Designing a minibinder against an Arc-like DNA binding domain-containing protein from Streptosporangiaceae

Target sequence: MELRLRLPDEIHSRLRTVADEDGNSLNTEIVIAIEEHLARRQTSAVRAIARKVAQRDAELLHRLSQ

Starting binder: MSEAEKERQEYTEKAIKQAIEPVKNLVKSIEKAKITEEDRKDLYRKAVSIAEPMIDSMDEIMKKLPLTPEAIKIIEDFKKFYEELKKKAQ

Predicted starting complex, target first:
């Protein structure tokens, strides 16, 4: 699937430099950056769920064990 | 067995089920996430740290309270789940 991006010139230049350093096309470099961003968002979301579970469920069983 | 004791046993069984469900759903979310394997192991370790005090509480409940056969099975199944979770965390 294709999409059209408008990048600020400064960001476009920086991506080209990094892509050249990595031996990648500009497109490949952008895909890598987006994949890393999306992965970080999922990690954060699951970590937030873990905090809610930790706060709520252990307390109920602890009270029953008393 | 009195009616009050029967109601207490059923309440305890329901409470155990309700406490376990979010932990199982959390582990499913960890398994499905499109994340690095380093982050996945870290999240499994967090799930272990959540489940561990629950196991301790369930052991105390089993010592102190009469439980239905269903509640005992639920606890035993969760203990097996916990052991598998520890393997995924290391």
């Amino acid at each position: 699937m294709e999409l059209r991006l408008r990048l600020p010139d400064e960001i476009h230049s920086r991506l080209r430099t990094v892509a050249d350093e990595d031996g990648n096309s500009l497109n490949t470099e952008i895909v890598i950056a987006i994949e890393e961003h999306l992965a970080r968002r999922q990690t954060s979301a699951v970590r937030a769920i873990a905090r809610k579970v930790a706060q709520r469920d252990a307390e109920l069983l602890h009270r029953l064990s008393q | 067995m009195s009616e009050a004791e029967k109601e207490r046993q059923e309440y305890t069984e329901k409470a155990i089920k309700q406490a376990i469900e979010p932990v199982k759903n959390l582990v499913k979310s960890i398994e499905k996430a499109k994340i690095t394997e380093e982050d996945r192991k870290d999240l499994y370790r967090k799930a272990v740290s959540i489940a561990e005090p629950m196991i301790d509480s369930m052991d105390e409940i089993m010592k102190k309270l009469p439980l239905t056969p269903e509640a005992i099975k639920i606890i035993e199944d969760f203990k097996k789940f916990y052991e598998e979770l520890k393997k995924k965390a290391q």

All structures and binding changes described here come from computation, not experiment.

1. What happens when binder helix 1 takes A to N at position 19 and L to G at position 26? A19 touches target D57 and L61, while L26 rests against target I49 and A50. Prediction: Together the mutations greatly impair binding, and no reliable complex emerges. Glycine removes a hydrophobic side chain and asparagine brings polarity beside a leucine, so either could be responsible. The starting binder remains the working design, the one each variant is built from and compared with.

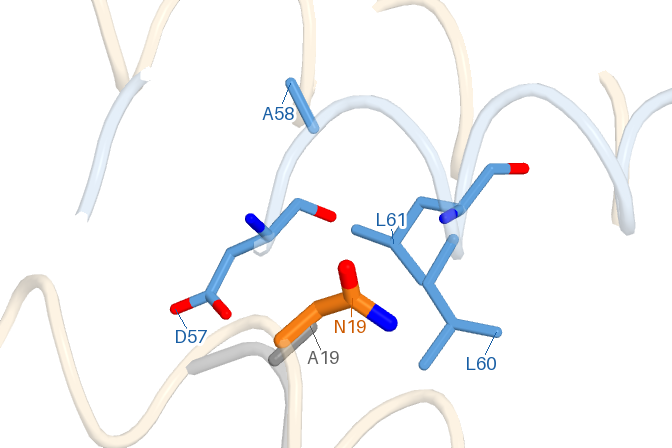
A19N overlaid on the earlier pose near target D57 and L61, with the old side chain gray, the new one orange and target residues blue. These views use one predicted model apiece and draw its polar contacts as dashes; the discussion ignores those that don't recur across predictions.

2. What about L to T at position 26 with S to Q at position 57, in helix 2? L26 meets target I49 and A50, and S57 meets target L61. Prediction: The calculation strongly disfavors the pair, and the binder's placement becomes uncertain. Threonine may cover the hydrophobic patch poorly, or glutamine may be too long.

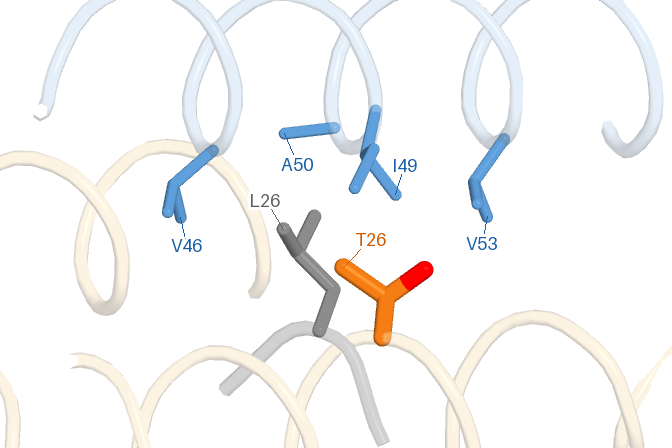
L26T beside target V46, I49, A50 and V53.

3. How does the binder respond to P to Y at position 22 and I to L at position 61? P22 lies against target V53 and D57, and I61 against target L64 and S65. Prediction: Affinity falls sharply, with no dependable binding arrangement. The bulky tyrosine is a plausible cause, though it is not tested alone.

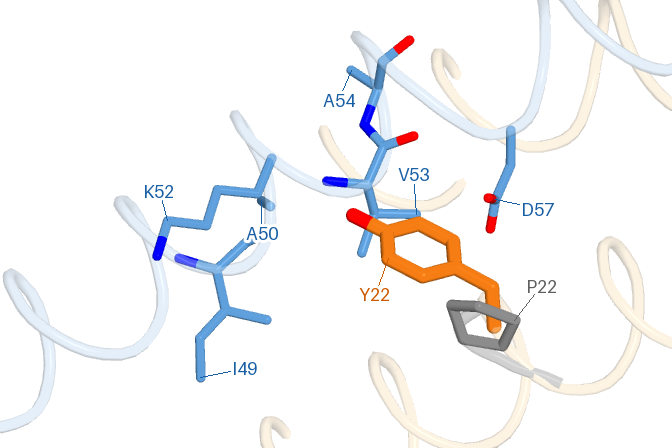
P22Y overlaid on the earlier pose near target V53 and D57.

4. What does S to I at position 57 do by itself? The binder's serine contacts target L61. Prediction: This mutation is highly damaging and leaves no trustworthy model of the complex. Despite the neighboring leucine, the site seems ill suited to a branched hydrophobic side chain.

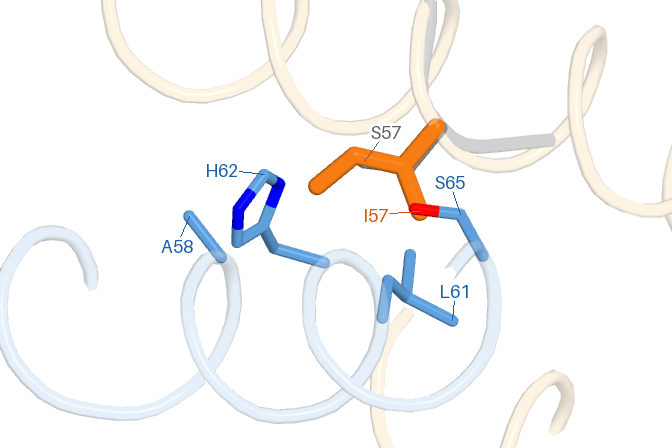
S57I overlaid on the earlier pose near target L61, H62 and S65.

5. What follows from K to M at position 46 and K to Y at position 64, both in helix 2? K46 lies against target R47, another positive charge, and K64 hydrogen-bonds to the backbone of target S65. Prediction: Binding improves greatly. M46 nestles against target R47 and A50, while Y64 makes no lasting contact. Binder Y11 reaches target L64, and binder D42 loses its salt bridge to R47. Relief of charge repulsion is the likeliest explanation, although the mutations come as a pair. This becomes the working design.

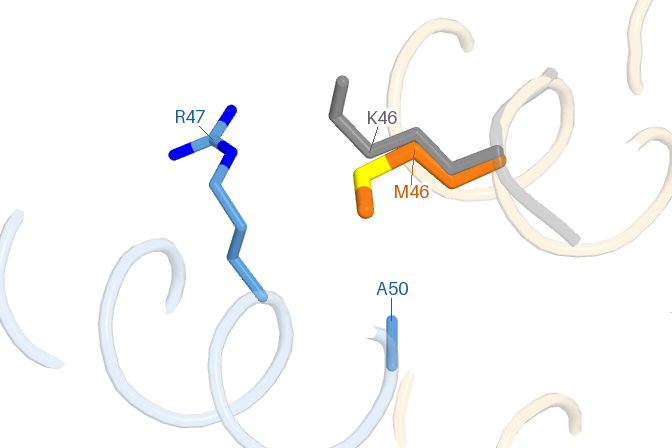
K46M beside target R47 and A50.

6. What is the effect of S to D at position 57 with Y to K at position 64? S57 touches target L61, while Y64 has no stable partner. Prediction: The calculation favors this variant. Binder D57 keeps the L61 contact and hydrogen-bonds to target H62 and S65, and the restored K64 bonds to the backbone of target S65 and Q66. A short hydrogen-bond acceptor may suit this polar spot in a way that isoleucine and the longer glutamine cannot, but the credit cannot be divided. Both mutations carry forward.

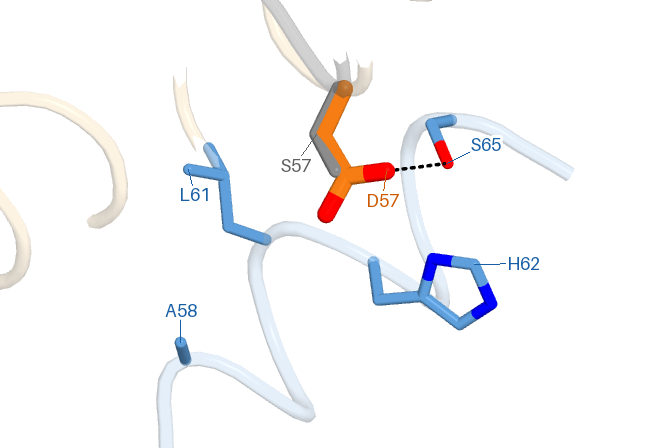
S57D beside target L61, H62 and S65.

7. How do I to L at position 35 and M to I at position 54 fare? I35, in the binder's loop, contacts target Q42 and T43, and M54, in helix 2, contacts target L61. Prediction: Affinity is reduced. L35 keeps the same partners, but I54 touches target A58 in place of L61. The shorter, branched side chain may lack methionine's reach, though either mutation could be at fault.

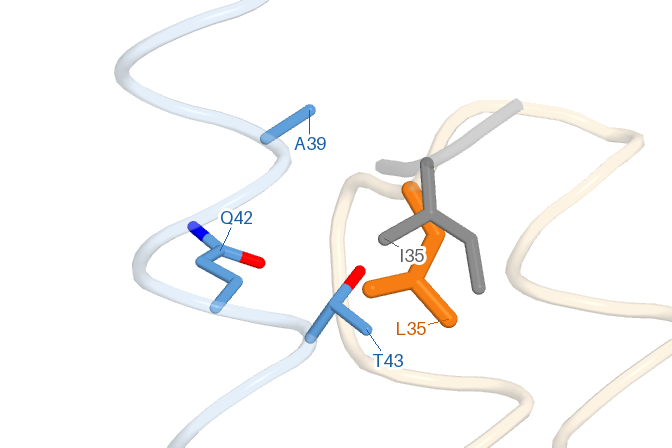
I35L beside target A39, Q42 and T43.

8. What does A to P at position 33 do to the binder's loop? A33 only grazes target Q42 and V46. Prediction: The mutation impairs binding. P33 has no persistent contact, binder K34 loses its backbone hydrogen bond to target Q42, and binder I35 leaves target T43. Proline's constrained backbone probably shifts these neighbors.

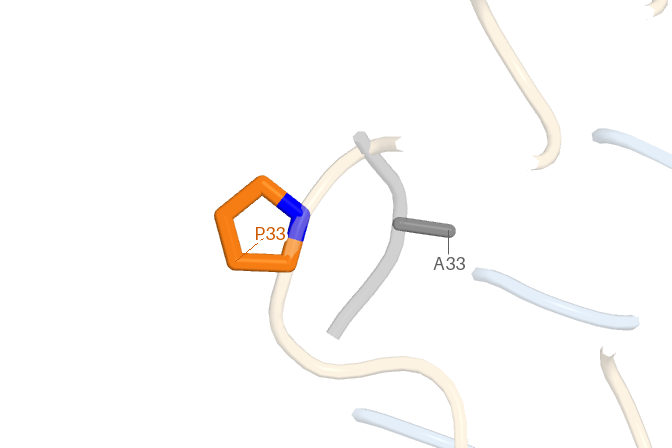
A33P, with the old binder overlaid on the new pose and no target residue near enough to draw.

9. What about I to L at position 61 alone? Binder I61 sits against target L61, L64 and S65. Prediction: The swap is tolerated, with little change in binding, and is not adopted. Leucine keeps all three partners, suggesting that either hydrophobic shape fits. This points toward tyrosine as the problem in variant 3, although the background differs.

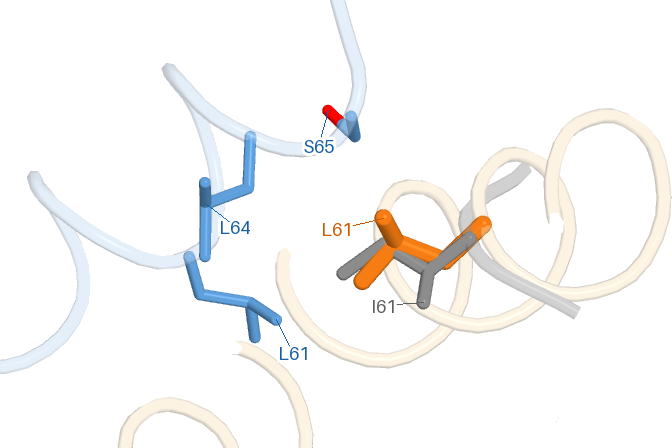
Binder I61L beside target L61, L64 and S65.

10. How does helix 2 handle L to R at position 43 and D to F at position 57? L43 contacts target V46 and R47, while binder D57 hydrogen-bonds to target H62 and S65. Prediction: The pair is severely damaging, and the complex cannot be modelled with confidence. Arginine would put positive charge near R47, and phenylalanine cannot make aspartate's hydrogen bonds. Either might suffice.

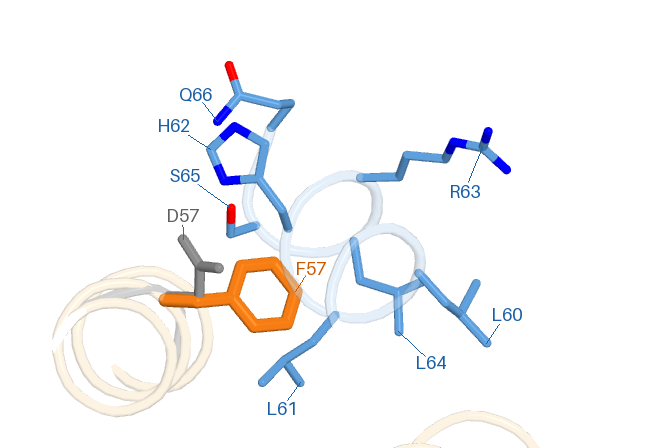
Binder D57F overlaid on the earlier pose near target L61, H62 and S65.

11. What comes of P to H at position 22? In the working design, this proline touches target V53 and R56. Prediction: Histidine enhances affinity. It lies against target V53 and D57 and hydrogen-bonds to the latter, while binder A19 regains contact with target D57 and L61. Its ring is smaller than tyrosine's and may place a hydrogen-bond donor at just the right distance. H22 joins the working design.

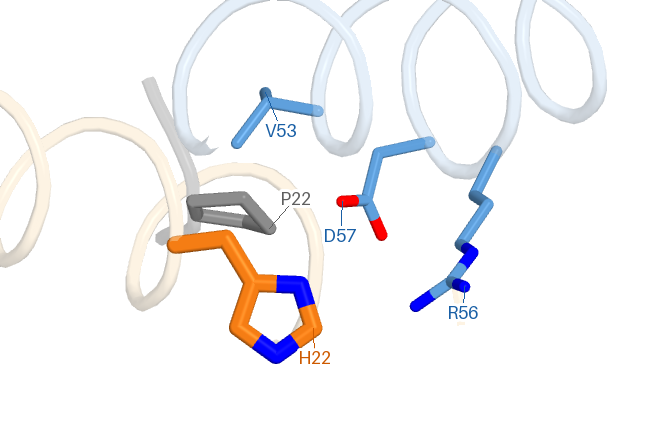
P22H beside target V53, R56 and D57.

12. What happens with L to M at position 43? L43 rests on target T43, V46 and R47. Prediction: The calculation disfavors methionine. M43 keeps V46 and R47 but loses T43, and binder D39 no longer hydrogen-bonds to that threonine. Leucine's branched shape probably fills this spot better.

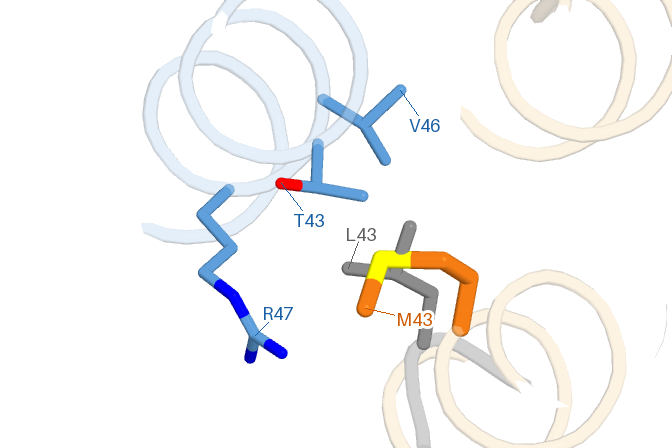
L43M beside target T43, V46 and R47.

13. How do D to S at position 39 and M to Y at position 54 affect helix 2? D39 hydrogen-bonds to target T43, and M54 now spans target D57, A58 and L61. Prediction: Binding is greatly impaired. S39 hardly reaches T43. Y54 keeps methionine's partners, but binder L26, I35 and M58 lose contact with target I49, T43 and L61, respectively. The missing hydrogen bond, the bulkier ring or both may unsettle the fit.

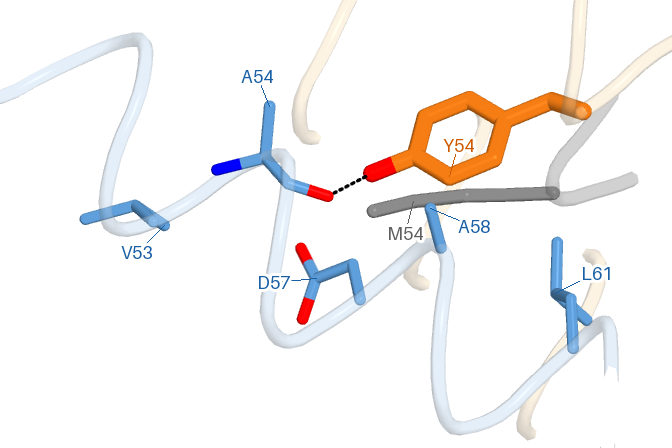
M54Y beside target D57, A58 and L61.

14. What do I to L at position 16 and I to V at position 30 change? In binder helix 1, I16 just brushes target L61, and I30 likewise target V46. Prediction: Affinity stays about the same. L16 settles against L61 and V30 remains marginal, while binder H22 loses contact with target V53. These peripheral sites seem to accept conservative swaps, and neither is kept.

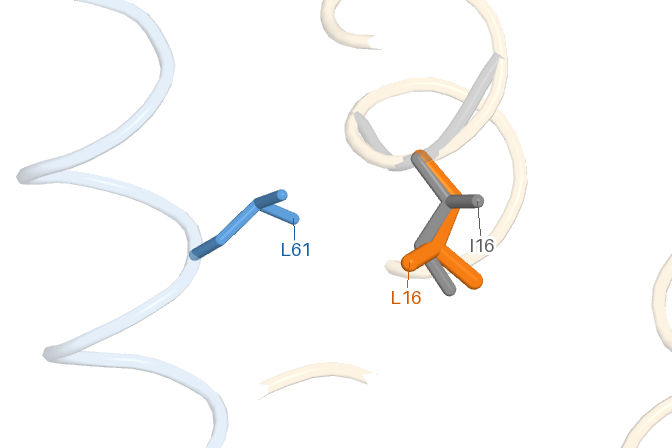
I16L beside target L61.

15. What does I to L at position 35 do on its own? Binder I35 now contacts target A39, Q42 and T43. Prediction: Leucine reduces affinity. It holds Q42 and T43 but misses A39, so isoleucine's branching seems to fit better. This mutation may also account for some of the loss in variant 7.

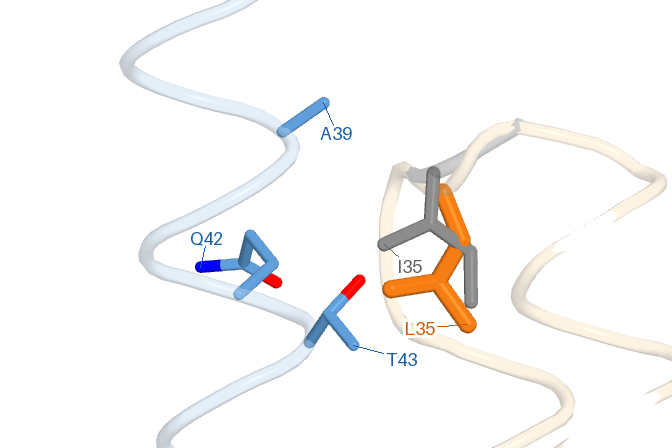
I35L beside target A39, Q42 and T43.

16. What about E to D at position 60 with K to R at position 64? Binder E60 scarcely touches target S65, and K64 hydrogen-bonds to the backbone of target S65 and Q66. Prediction: Both are tolerated, with no clear gain, so the working design stands. D60 stays peripheral, while R64 preserves the hydrogen bonds and leans on Q66. Keeping the same charges probably preserves the same roles.

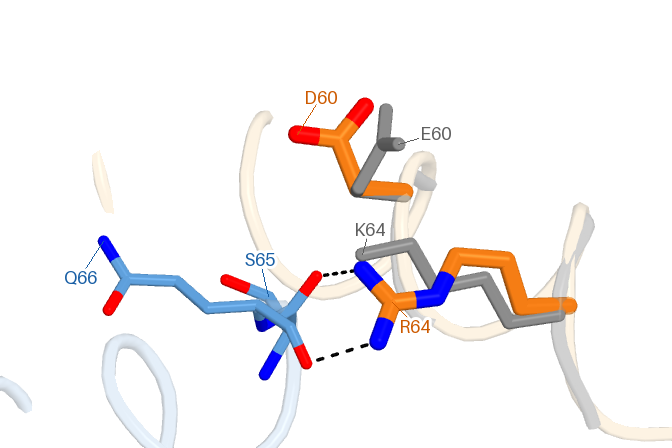
K64R and E60D beside target S65 and Q66.

The best design is variant 11, which is predicted to bind far better than the starting binder. It carries P to H at position 22, K to M at position 46 and S to D at position 57.

Final binder: MSEAEKERQEYTEKAIKQAIEHVKNLVKSIEKAKITEEDRKDLYRMAVSIAEPMIDDMDEIMKKLPLTPEAIKIIEDFKKFYEELKKKAQ

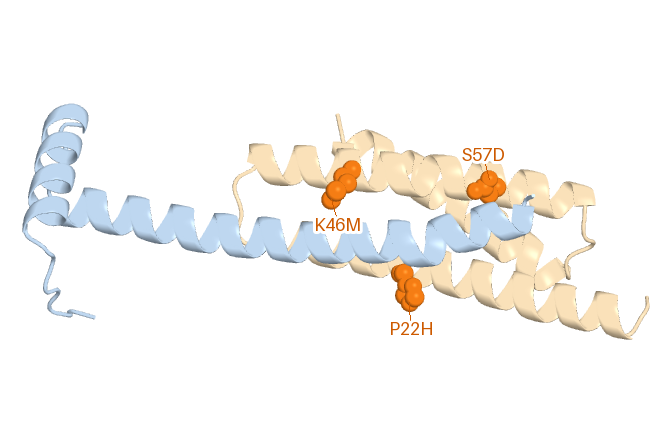
The final complex, with the target pale blue, the binder pale orange and side chains that differ from the start as orange spheres.

The predictions favor a hydrophobic strip along the target helix. Binder I35 covers target A39, Q42 and T43, L43 covers V46 and R47, and L26 covers I49 and A50. Binder M46 offers a neutral, flexible side chain beside target R47, while I50, M54, M58 and I61 continue the strip from target A50 to L64. Shape matters at binder positions 35 and 43, whereas position 61 accepts isoleucine or leucine.

The models also favor polar anchors: binder H22 to target D57, the binder K34 backbone to target Q42, binder D39 to target T43, binder D57 to target H62 and S65, and lysine or arginine at binder position 64 to the target's terminal backbone.

They argue against proline at binder position 33, leucine at 35, methionine at 43 and isoleucine at 57. Less certainly, because the evidence comes from paired mutations, they discourage positive charge near target R47, shrinking binder L26 or D39, and large aromatic side chains at binder positions 22, 54 and 57.